# Fitting a minibinder to a putative tRNA methyltransferase

This site asks one small protein to meet three kinds of surface: an alanine-rich helix with little to grip, a patch mixing aromatic and basic side chains, and a strand edge whose backbone offers hydrogen bonds. The target is a putative tRNA (cytidine(34)-2'-O)-methyltransferase from Actinomycetes. All structures and binding outcomes here are computed, not measured.

Target sequence: MNECEHETANQSQERVEGMYEYGYRKAGYGPDELVTDAHGNPIAVTDAMLRAEDAAKQTTSTPHLCYYSPRIPGNTGSAIRLCAVTGTILHLVEPLGFNLKDTKLRRAGLDYHDMAHVVLHPDFDDLVRTMPDSRIIAFTAHATKLYTEVDYRPSDILLFGPEPGDIPDPMDIMAGPHVAEQVRLPMRPSLRSLNLTNCASIAVYEAWRQLNFAGGR

Starting binder, 89 residues: SDDDEKNEALLKEAEMEILTAQILIAKGQYDAAGRHAITAYFMLIDILDSQGKWEGLDVKFSANRVNVSKEEAEKNLKVLLYMVEVVKS

The two are predicted to dock like this:
Amino acid sequence: MNECEHETANQSQERVEGMYEYGYRKAGYGPDELVTDAHGNPIAVTDAMLRAEDAAKQTTSTPHLCYYSPRIPGNTGSAIRLCAVTGTILHLVEPLGFNLKDTKLRRAGLDYHDMAHVVLHPDFDDLVRTMPDSRIIAFTAHATKLYTEVDYRPSDILLFGPEPGDIPDPMDIMAGPHVAEQVRLPMRPSLRSLNLTNCASIAVYEAWRQLNFAGGR
Amino acid sequence: SDDDEKNEALLKEAEMEILTAQILIAKGQYDAAGRHAITAYFMLIDILDSQGKWEGLDVKFSANRVNVSKEEAEKNLKVLLYMVEVVKS
Repeated sequence: MNECEHETANQSQERVEGMYEYGYRKAGYGPDELVTDAHGNPIAVTDAMLRAEDAAKQTTSTPHLCYYSPRIPGNTGSAIRLCAVTGTILHLVEPLGFNLKDTKLRRAGLDYHDMAHVVLHPDFDDLVRTMPDSRIIAFTAHATKLYTEVDYRPSDILLFGPEPGDIPDPMDIMAGPHVAEQVRLPMRPSLRSLNLTNCASIAVYEAWRQLNFAGGR
Repeated sequence: SDDDEKNEALLKEAEMEILTAQILIAKGQYDAAGRHAITAYFMLIDILDSQGKWEGLDVKFSANRVNVSKEEAEKNLKVLLYMVEVVKS
């Protein structure tokens, strides 16, 4: 029986509540039952609904970060934390040199809520399809433009290549047709190896600084 | 045991994230729903791993949280609810 053909406001709310009741039964909660929030405090299920509305208002006012084919789980773990504390979406383009389903990242003390900022892409073309209105700004040692010379936008994607390894040359991606800008971090010539996530942190905070640390305190 | 108490607490947190994702899907906020769904996903993985049930479990969860369609969000929700059933079985 299709009771939704001519929905009124009450009928729409009843249908939405019916969807929540199905989820409540699967989860074992009633709508007014007390549940435990992330801090261990009891709250009503209806208060969780209000928190969901507040969470949906969060803005992505920082640029996005992207790691192309990262190899080292510790670098990605640090990037997940960086992105969680800056409100940055972290894009990871497969193949990864590790398995996110492996508990290793979380056993290193990573909060599960930090994973909320992670997006997995099976390939670079998926990133481009998902973010068609974003500029991709690649960070490479080959660039002549300094990373401070870009006027960053919240929609920008700050792209970093993999740690050194056996992956095919990433310059097909880093200097490819989808990259709008190539930039570099300045370094002394004798110090050429800076940790991937140290570089990403510097880039994210410069872009966020230009955006007046929007959403920060 | 300490592991059982930890898993029960983590399961309740995962179920709250699932409920939050359901609410956001119903409100048409699929990207935000994805944020809570992926959080629950990794919580459930770690519970299942501690129970010895994760190895060999074939689930297809999409971690895409940008421009997420309603269909993707609902598919992920079904995967999470299935994982909860496996935890409780």

The binder's first helix lies along target V45, A48 and A52. Its second presents F42 and D46 to target R106 and Y112, and the following loop runs beside target V118 to L120. This design is the initial running best. Below, residues are the binder's unless marked as the target's.

## I45D and N64H

I45 in helix 2 rests against target K101, while loop residue N64 grazes target V119. With aspartate and histidine in their places, computed binding goes down sharply. No reliable pose emerges. Aspartate may be a poor substitute for nonpolar contact with the lysine's stem, though either edit could be responsible.

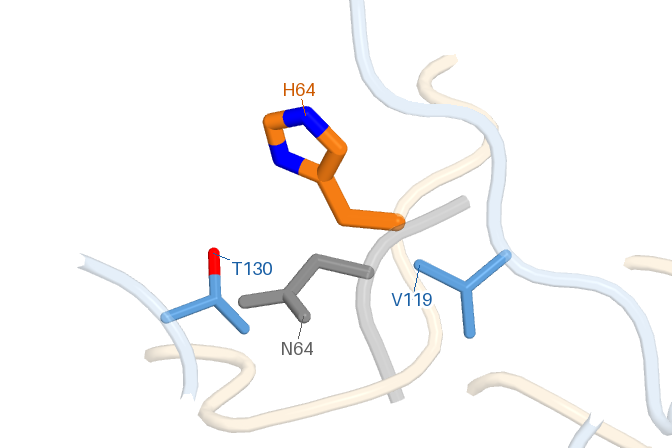
N64H beside target V119 and T130, with the old side chain gray, the new one orange and target residues blue. In every panel, a dashed line is a polar contact in that particular model; only those that persist from model to model count as bonds in the text.

## I45Q, V66I and E85D

This mutant makes I45 polar beside target K101, enlarges V66 against target I89 and M131, and shortens E85, which sits in helix 3 without a steady partner. Computed binding goes down. In a shifted pose, Q45 only brushes target R106, and I66 meets target V119, T130 and M131. Helix 1 gains contacts, but these apparently do not repay losses such as F42 leaving target L100.

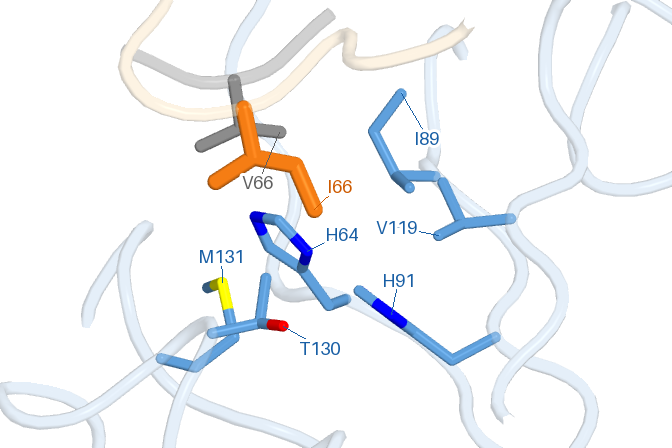
V66I among target I89, V119, T130 and M131.

## W54Q and R65A

Both edits shrink loop residues. W54 leans on target K101, while R65 lies along target H117 to V119 and hydrogen-bonds to the backbone of target A116 and V118. The pair sends computed binding far down, leaving the binder's placement uncertain. Two separate supports have probably been weakened at once.

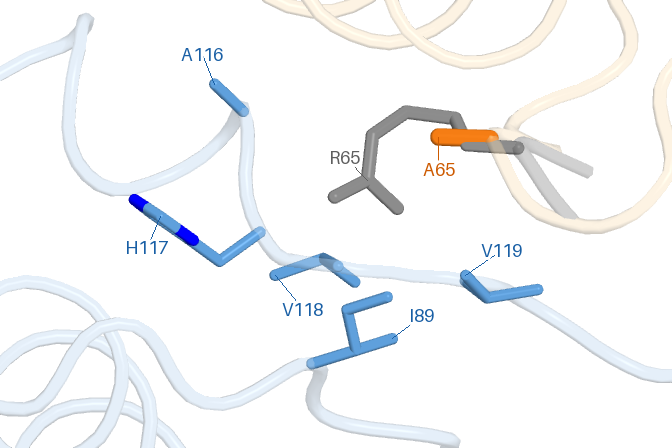
R65A overlaid on the earlier pose, near target A116 to V119.

## A32E and V59A

Neither A32 in helix 2 nor V59 in the loop touches the target consistently. Computed binding goes down steeply when they become glutamate and alanine. No dependable complex is predicted, and the contacts do not explain why.

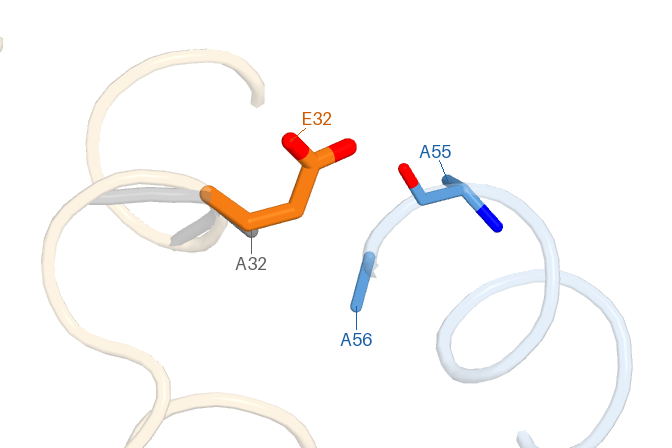
A32E placed in the earlier pose, beside target A55 and A56.

## A32I, A63L and E85I

Branched hydrophobic residues replace A63, which touches target L120, and A32 and E85, which lack steady partners. Computed binding falls a long way, with no settled pose. Leucine may fit poorly beside the strand, but its effect cannot be separated from the others.

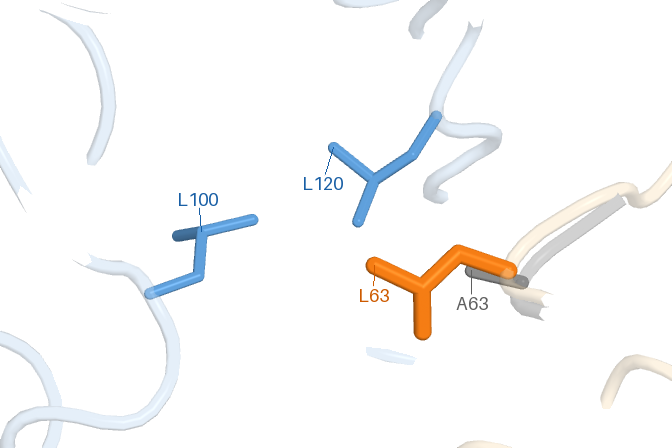
A63L superposed on the earlier pose, with target L100 and L120.

## T39S, D49S and A63V

Serines replace T39, against target Y112 and H113, and D49, against target T103. Valine replaces A63 beside target L120. Together they take computed binding far down, and the model cannot place the binder reliably. Thinner coverage by helix 2 is one plausible cause.

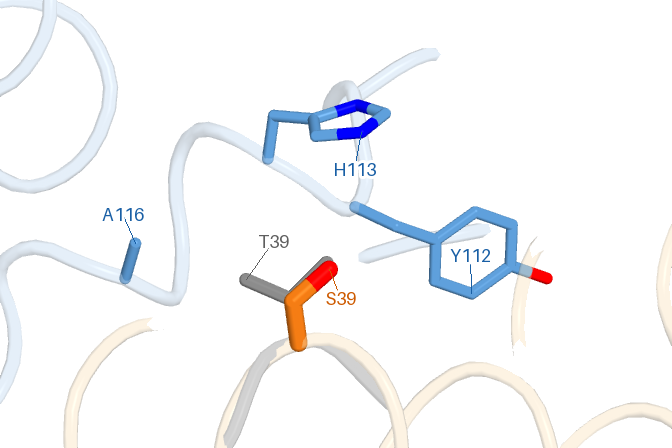
T39S in the frame of the earlier pose, with target Y112, H113 and A116.

## E15I and L19G

In helix 1, E15 has no regular partner and L19 covers target V45. Changing them to isoleucine and glycine brings computed binding down. The binder shifts, I15 reaches target V35 to D37 and I43, and G19 only skims the surface. Helix 2 loses packing against target L100, K101 and R106. Glycine probably costs both a nonpolar contact and some helix stability.

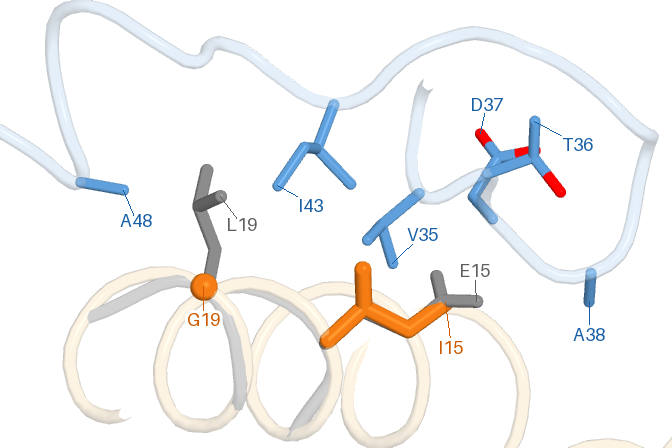
E15I and L19G near target V35, D37, I43 and A48, with the old binder aligned to the new pose.

## M16T and R65W

M16 in helix 1 touches target A48, and R65 holds the backbone of target A116 and V118. With threonine and tryptophan there, computed binding goes up sharply, and this mutant becomes the running best.

T16 meets target A48 and R51. W65 keeps the hydrogen bond to target V118 and extends its packing to target I89. As the pose adjusts, A63 pairs backbone to backbone with target L120 and N64 hydrogen-bonds to target D126 and T130, although V66 leaves target M131. A better-seated loop may explain the gain, but neither edit is tested alone.

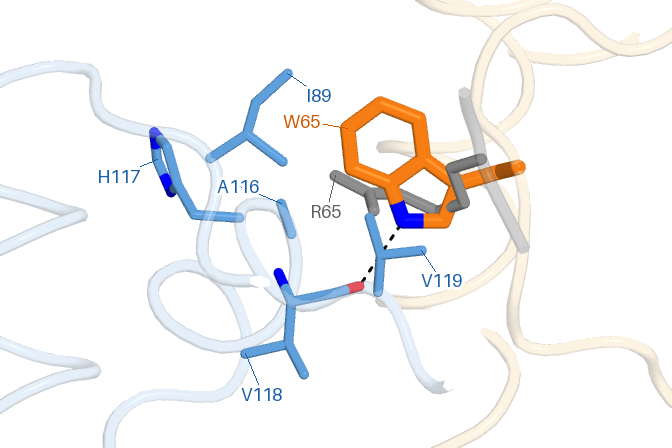
R65W alongside target I89 and A116 to V119.

## R35D, D46I and W65S

These edits reverse the charge of R35 beside target A116, remove the W65 ring from the strand, and make D46 nonpolar where it salt-bridges target R106 and hydrogen-bonds to target Y112. Computed binding drops heavily, and no credible pose remains. Isoleucine can make neither of aspartate's polar interactions, so it is a likely contributor.

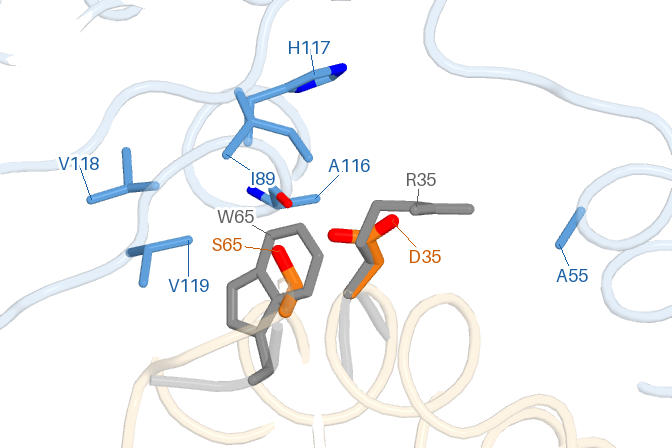
W65S and R35D overlaid on the earlier pose, with target A55, I89 and A116 to V119.

## E17T and T39Y

In the running best, E17 forms a salt bridge with target R51, and T39 sits against target Y112 and H113. Threonine at 17 and tyrosine at 39 push computed binding far down. T17 hardly reaches the arginine. Y39 keeps the same neighbours, but the binder moves and its loop loses some packing on target V118 and V119. Both lost charge and added bulk could matter.

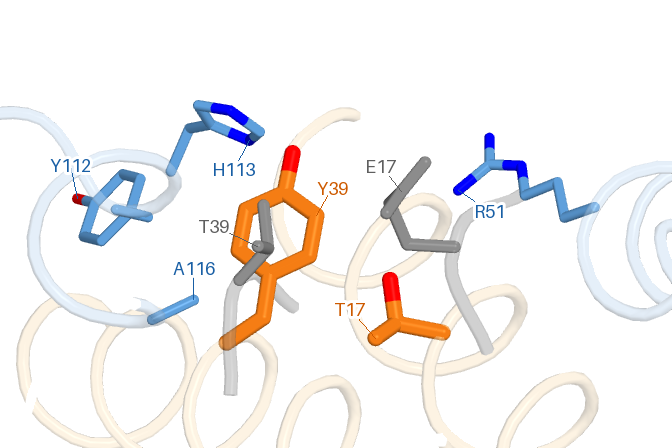
T39Y and E17T with target R51, Y112 and H113.

## A63I, W65N and E85K

A63 pairs with target L120, W65 spreads over target I89 and H117 to V119, and E85 has no lasting contact. Computed binding goes up by a large margin with isoleucine, asparagine and lysine, so all three join T16 in the running best.

I63 keeps the backbone pairing and touches both target V118 and L120. N65 hydrogen-bonds to the backbone of target A116, while K85 stays unengaged. The shifted pose brings I38 onto target M115 and V66 from target V119 back to M131, and N64 gives up its hydrogen bonds. Fuller packing at 63 may suit a compact polar residue at 65, though their shares are unknown.

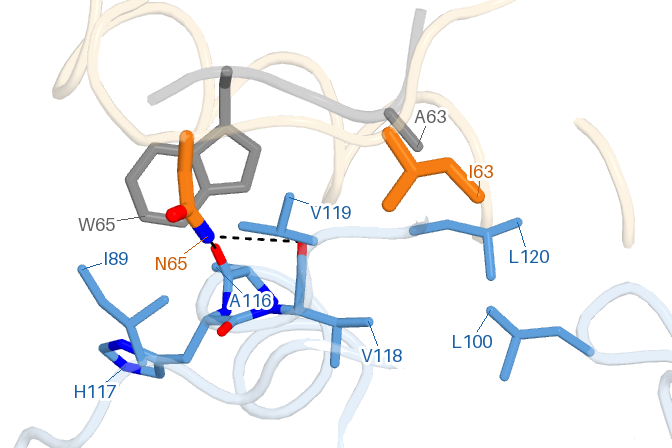
W65N and A63I along target A116 to L120.

## K12L and F42P

K12 in helix 1 has no steady partner, whereas F42 nestles among target L100, K101, R106, Y112 and M115. Substituting leucine and proline sends computed binding steeply down, without a trustworthy pose. Proline removes the ring and lacks the backbone NH that a helix uses, so it probably harms both packing and fold.

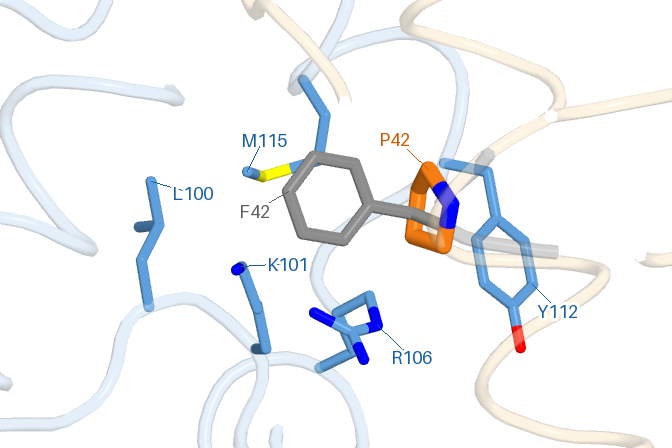
F42P set in the earlier pose, among target L100, K101, R106, Y112 and M115.

## I23M, I63M and E74K

Methionines replace I23, on target A48, M49 and A52, and I63, on target V118 and L120. E74 in helix 3, without a regular contact, becomes lysine. Computed binding goes far down. The pose changes, none of the new residues holds the target, and F42 leaves target L100. Flexible methionine may seat less well than branched isoleucine.

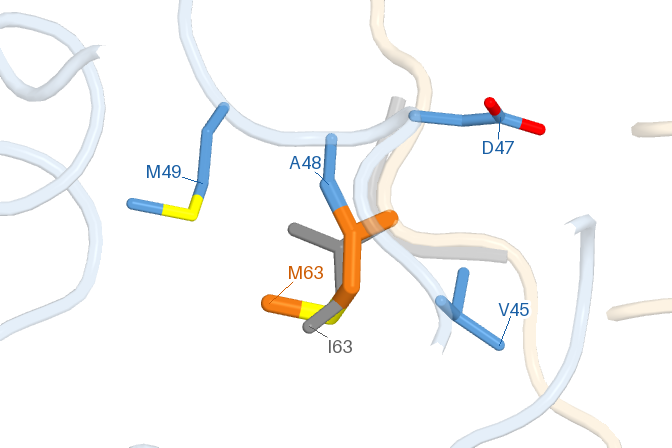
I63M with target V45, D47, A48 and M49, the old binder aligned to the new pose.

## E13D, R35G and L77I

E13 in helix 1 salt-bridges target R51, R35 lies against target A116, and L77 in helix 3 makes no steady contact. This mutant's computed binding is much lower, and its placement is unresolved. A shorter acid may miss the arginine, and glycine may loosen helix 2.

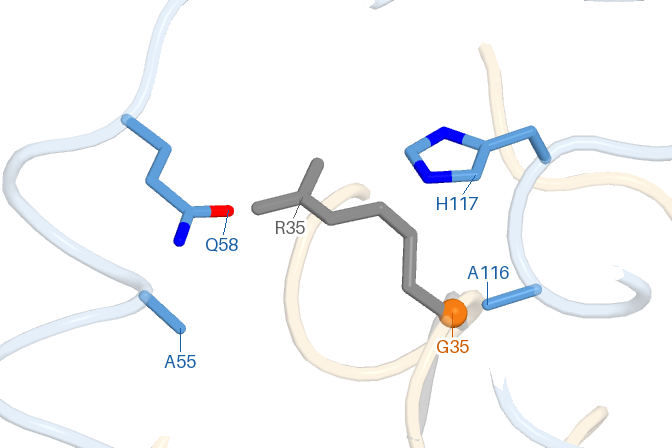
R35G superposed on the earlier pose, near target A55, Q58, A116 and H117.

## R35F and I45K

Phenylalanine replaces R35 beside target A116, and lysine replaces I45 beside target K101. Computed binding goes down markedly, with no convincing pose. Repulsion between the lysines is plausible, but mutants with acidic or neutral polar residues at 45 also lose ground, suggesting that the nonpolar contact itself matters.

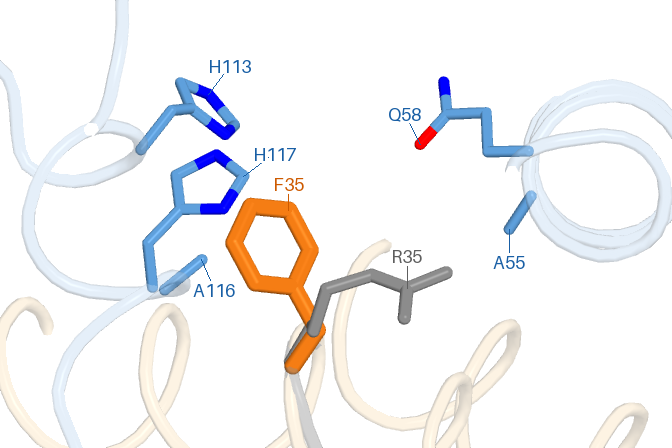
R35F placed in the earlier pose, near target A55, H113 and A116.

## A26F, A32L and E74H

A26 in helix 1 and E74 have no consistent partners, and A32 just reaches target A55. With phenylalanine at 26, leucine at 32 and histidine at 74, computed binding holds about level, so the running best stays. F26 touches target G23, and L32 settles on target A55. These peripheral contacts appear to add little.

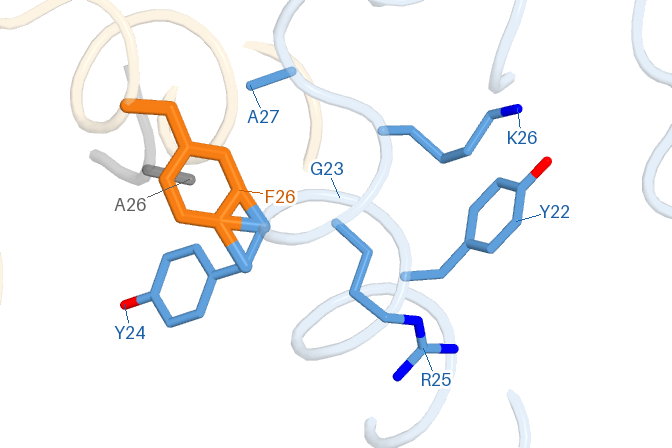
A26F beside target Y22 to A27.

## L19K and I38K

Lysines replace L19, which covers target Y24, V45 and A48, and I38, which covers target M115 and A116. Computed binding falls sharply. K19 makes only glancing contact, while K38 hydrogen-bonds to the backbone of target A116 and V118. The displaced binder loses packing at F42, W54 and I63. The new bonds probably cannot offset putting charges on nonpolar surfaces.

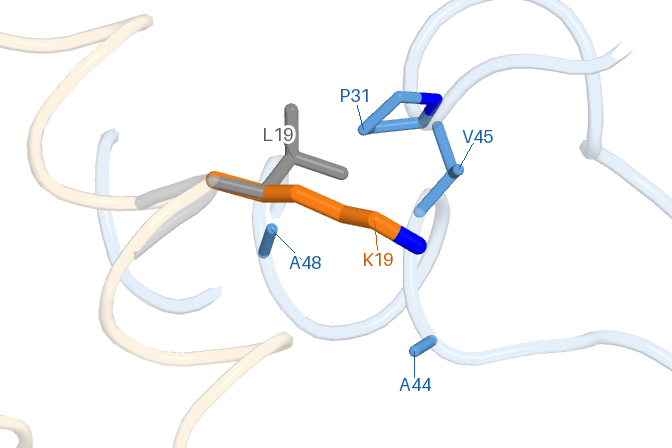
L19K near target A44, V45 and A48, with the old binder aligned to the new pose.

## F42V and N67W

F42 fills the space between target L100, R106 and Y112, and N67 hydrogen-bonds to the backbone of target T130. Valine and tryptophan take computed binding far down, leaving no well-defined complex. Valine is probably too short to stand in for the ring, though losing the asparagine may also count.

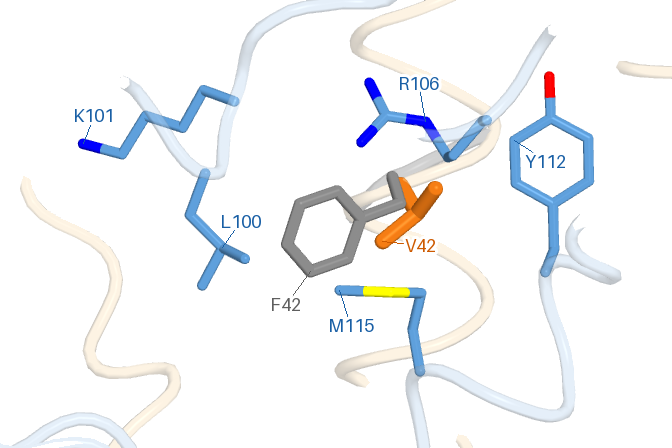
F42V overlaid on the earlier pose, among target L100, K101, R106, Y112 and M115.

## The design with M16T, A63I, R65N and E85K

The overall best carries these four edits, and its computed binding is far above that of the start.

Final binder: SDDDEKNEALLKEAETEILTAQILIAKGQYDAAGRHAITAYFMLIDILDSQGKWEGLDVKFSINNVNVSKEEAEKNLKVLLYMVKVVKS

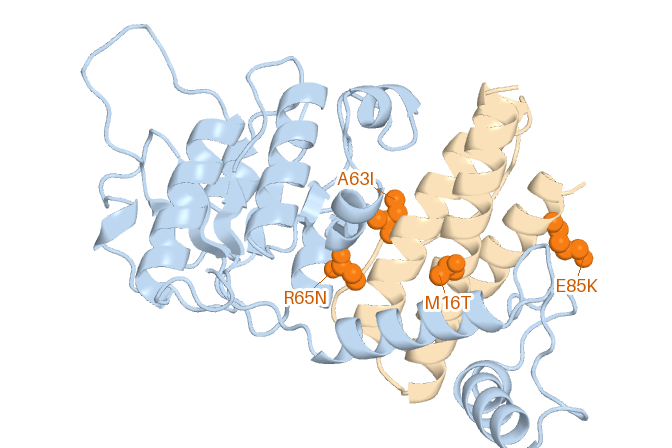
The whole final complex, with the target pale blue, the binder pale orange and side chains that differ from the start as orange spheres.

The predictions favor a binder that engages all three surfaces. On helix 1, that means nonpolar L19, I23 and L24 and compact T16 and T20 over the target helix from V45 to A55, with glutamates at 13 and 17 facing target R51. On helix 2, they favor aromatic F42, acidic D46 for target R106 and Y112, a modest threonine at 39, aliphatic residues at 38 and 45, and retention of R35. In the loop, the preferred combination has I63 paired with target L120, V66 on target I89 and M131, and asparagines at 65 and 67 bonding to the target backbone. Hydrophobicity alone may not suffice at 63, since mutants carrying leucine, valine or methionine there all fare much worse.

Because every mutant combines edits, these preferences remain inferences. The predictions argue against charges at 19, 38 or 45, glycine or proline in the contacting helices, and loss of the ring at 42. They give no clear reward for extra bulk at the rim, and favor keeping the helix packing intact while the loop follows the target's strand.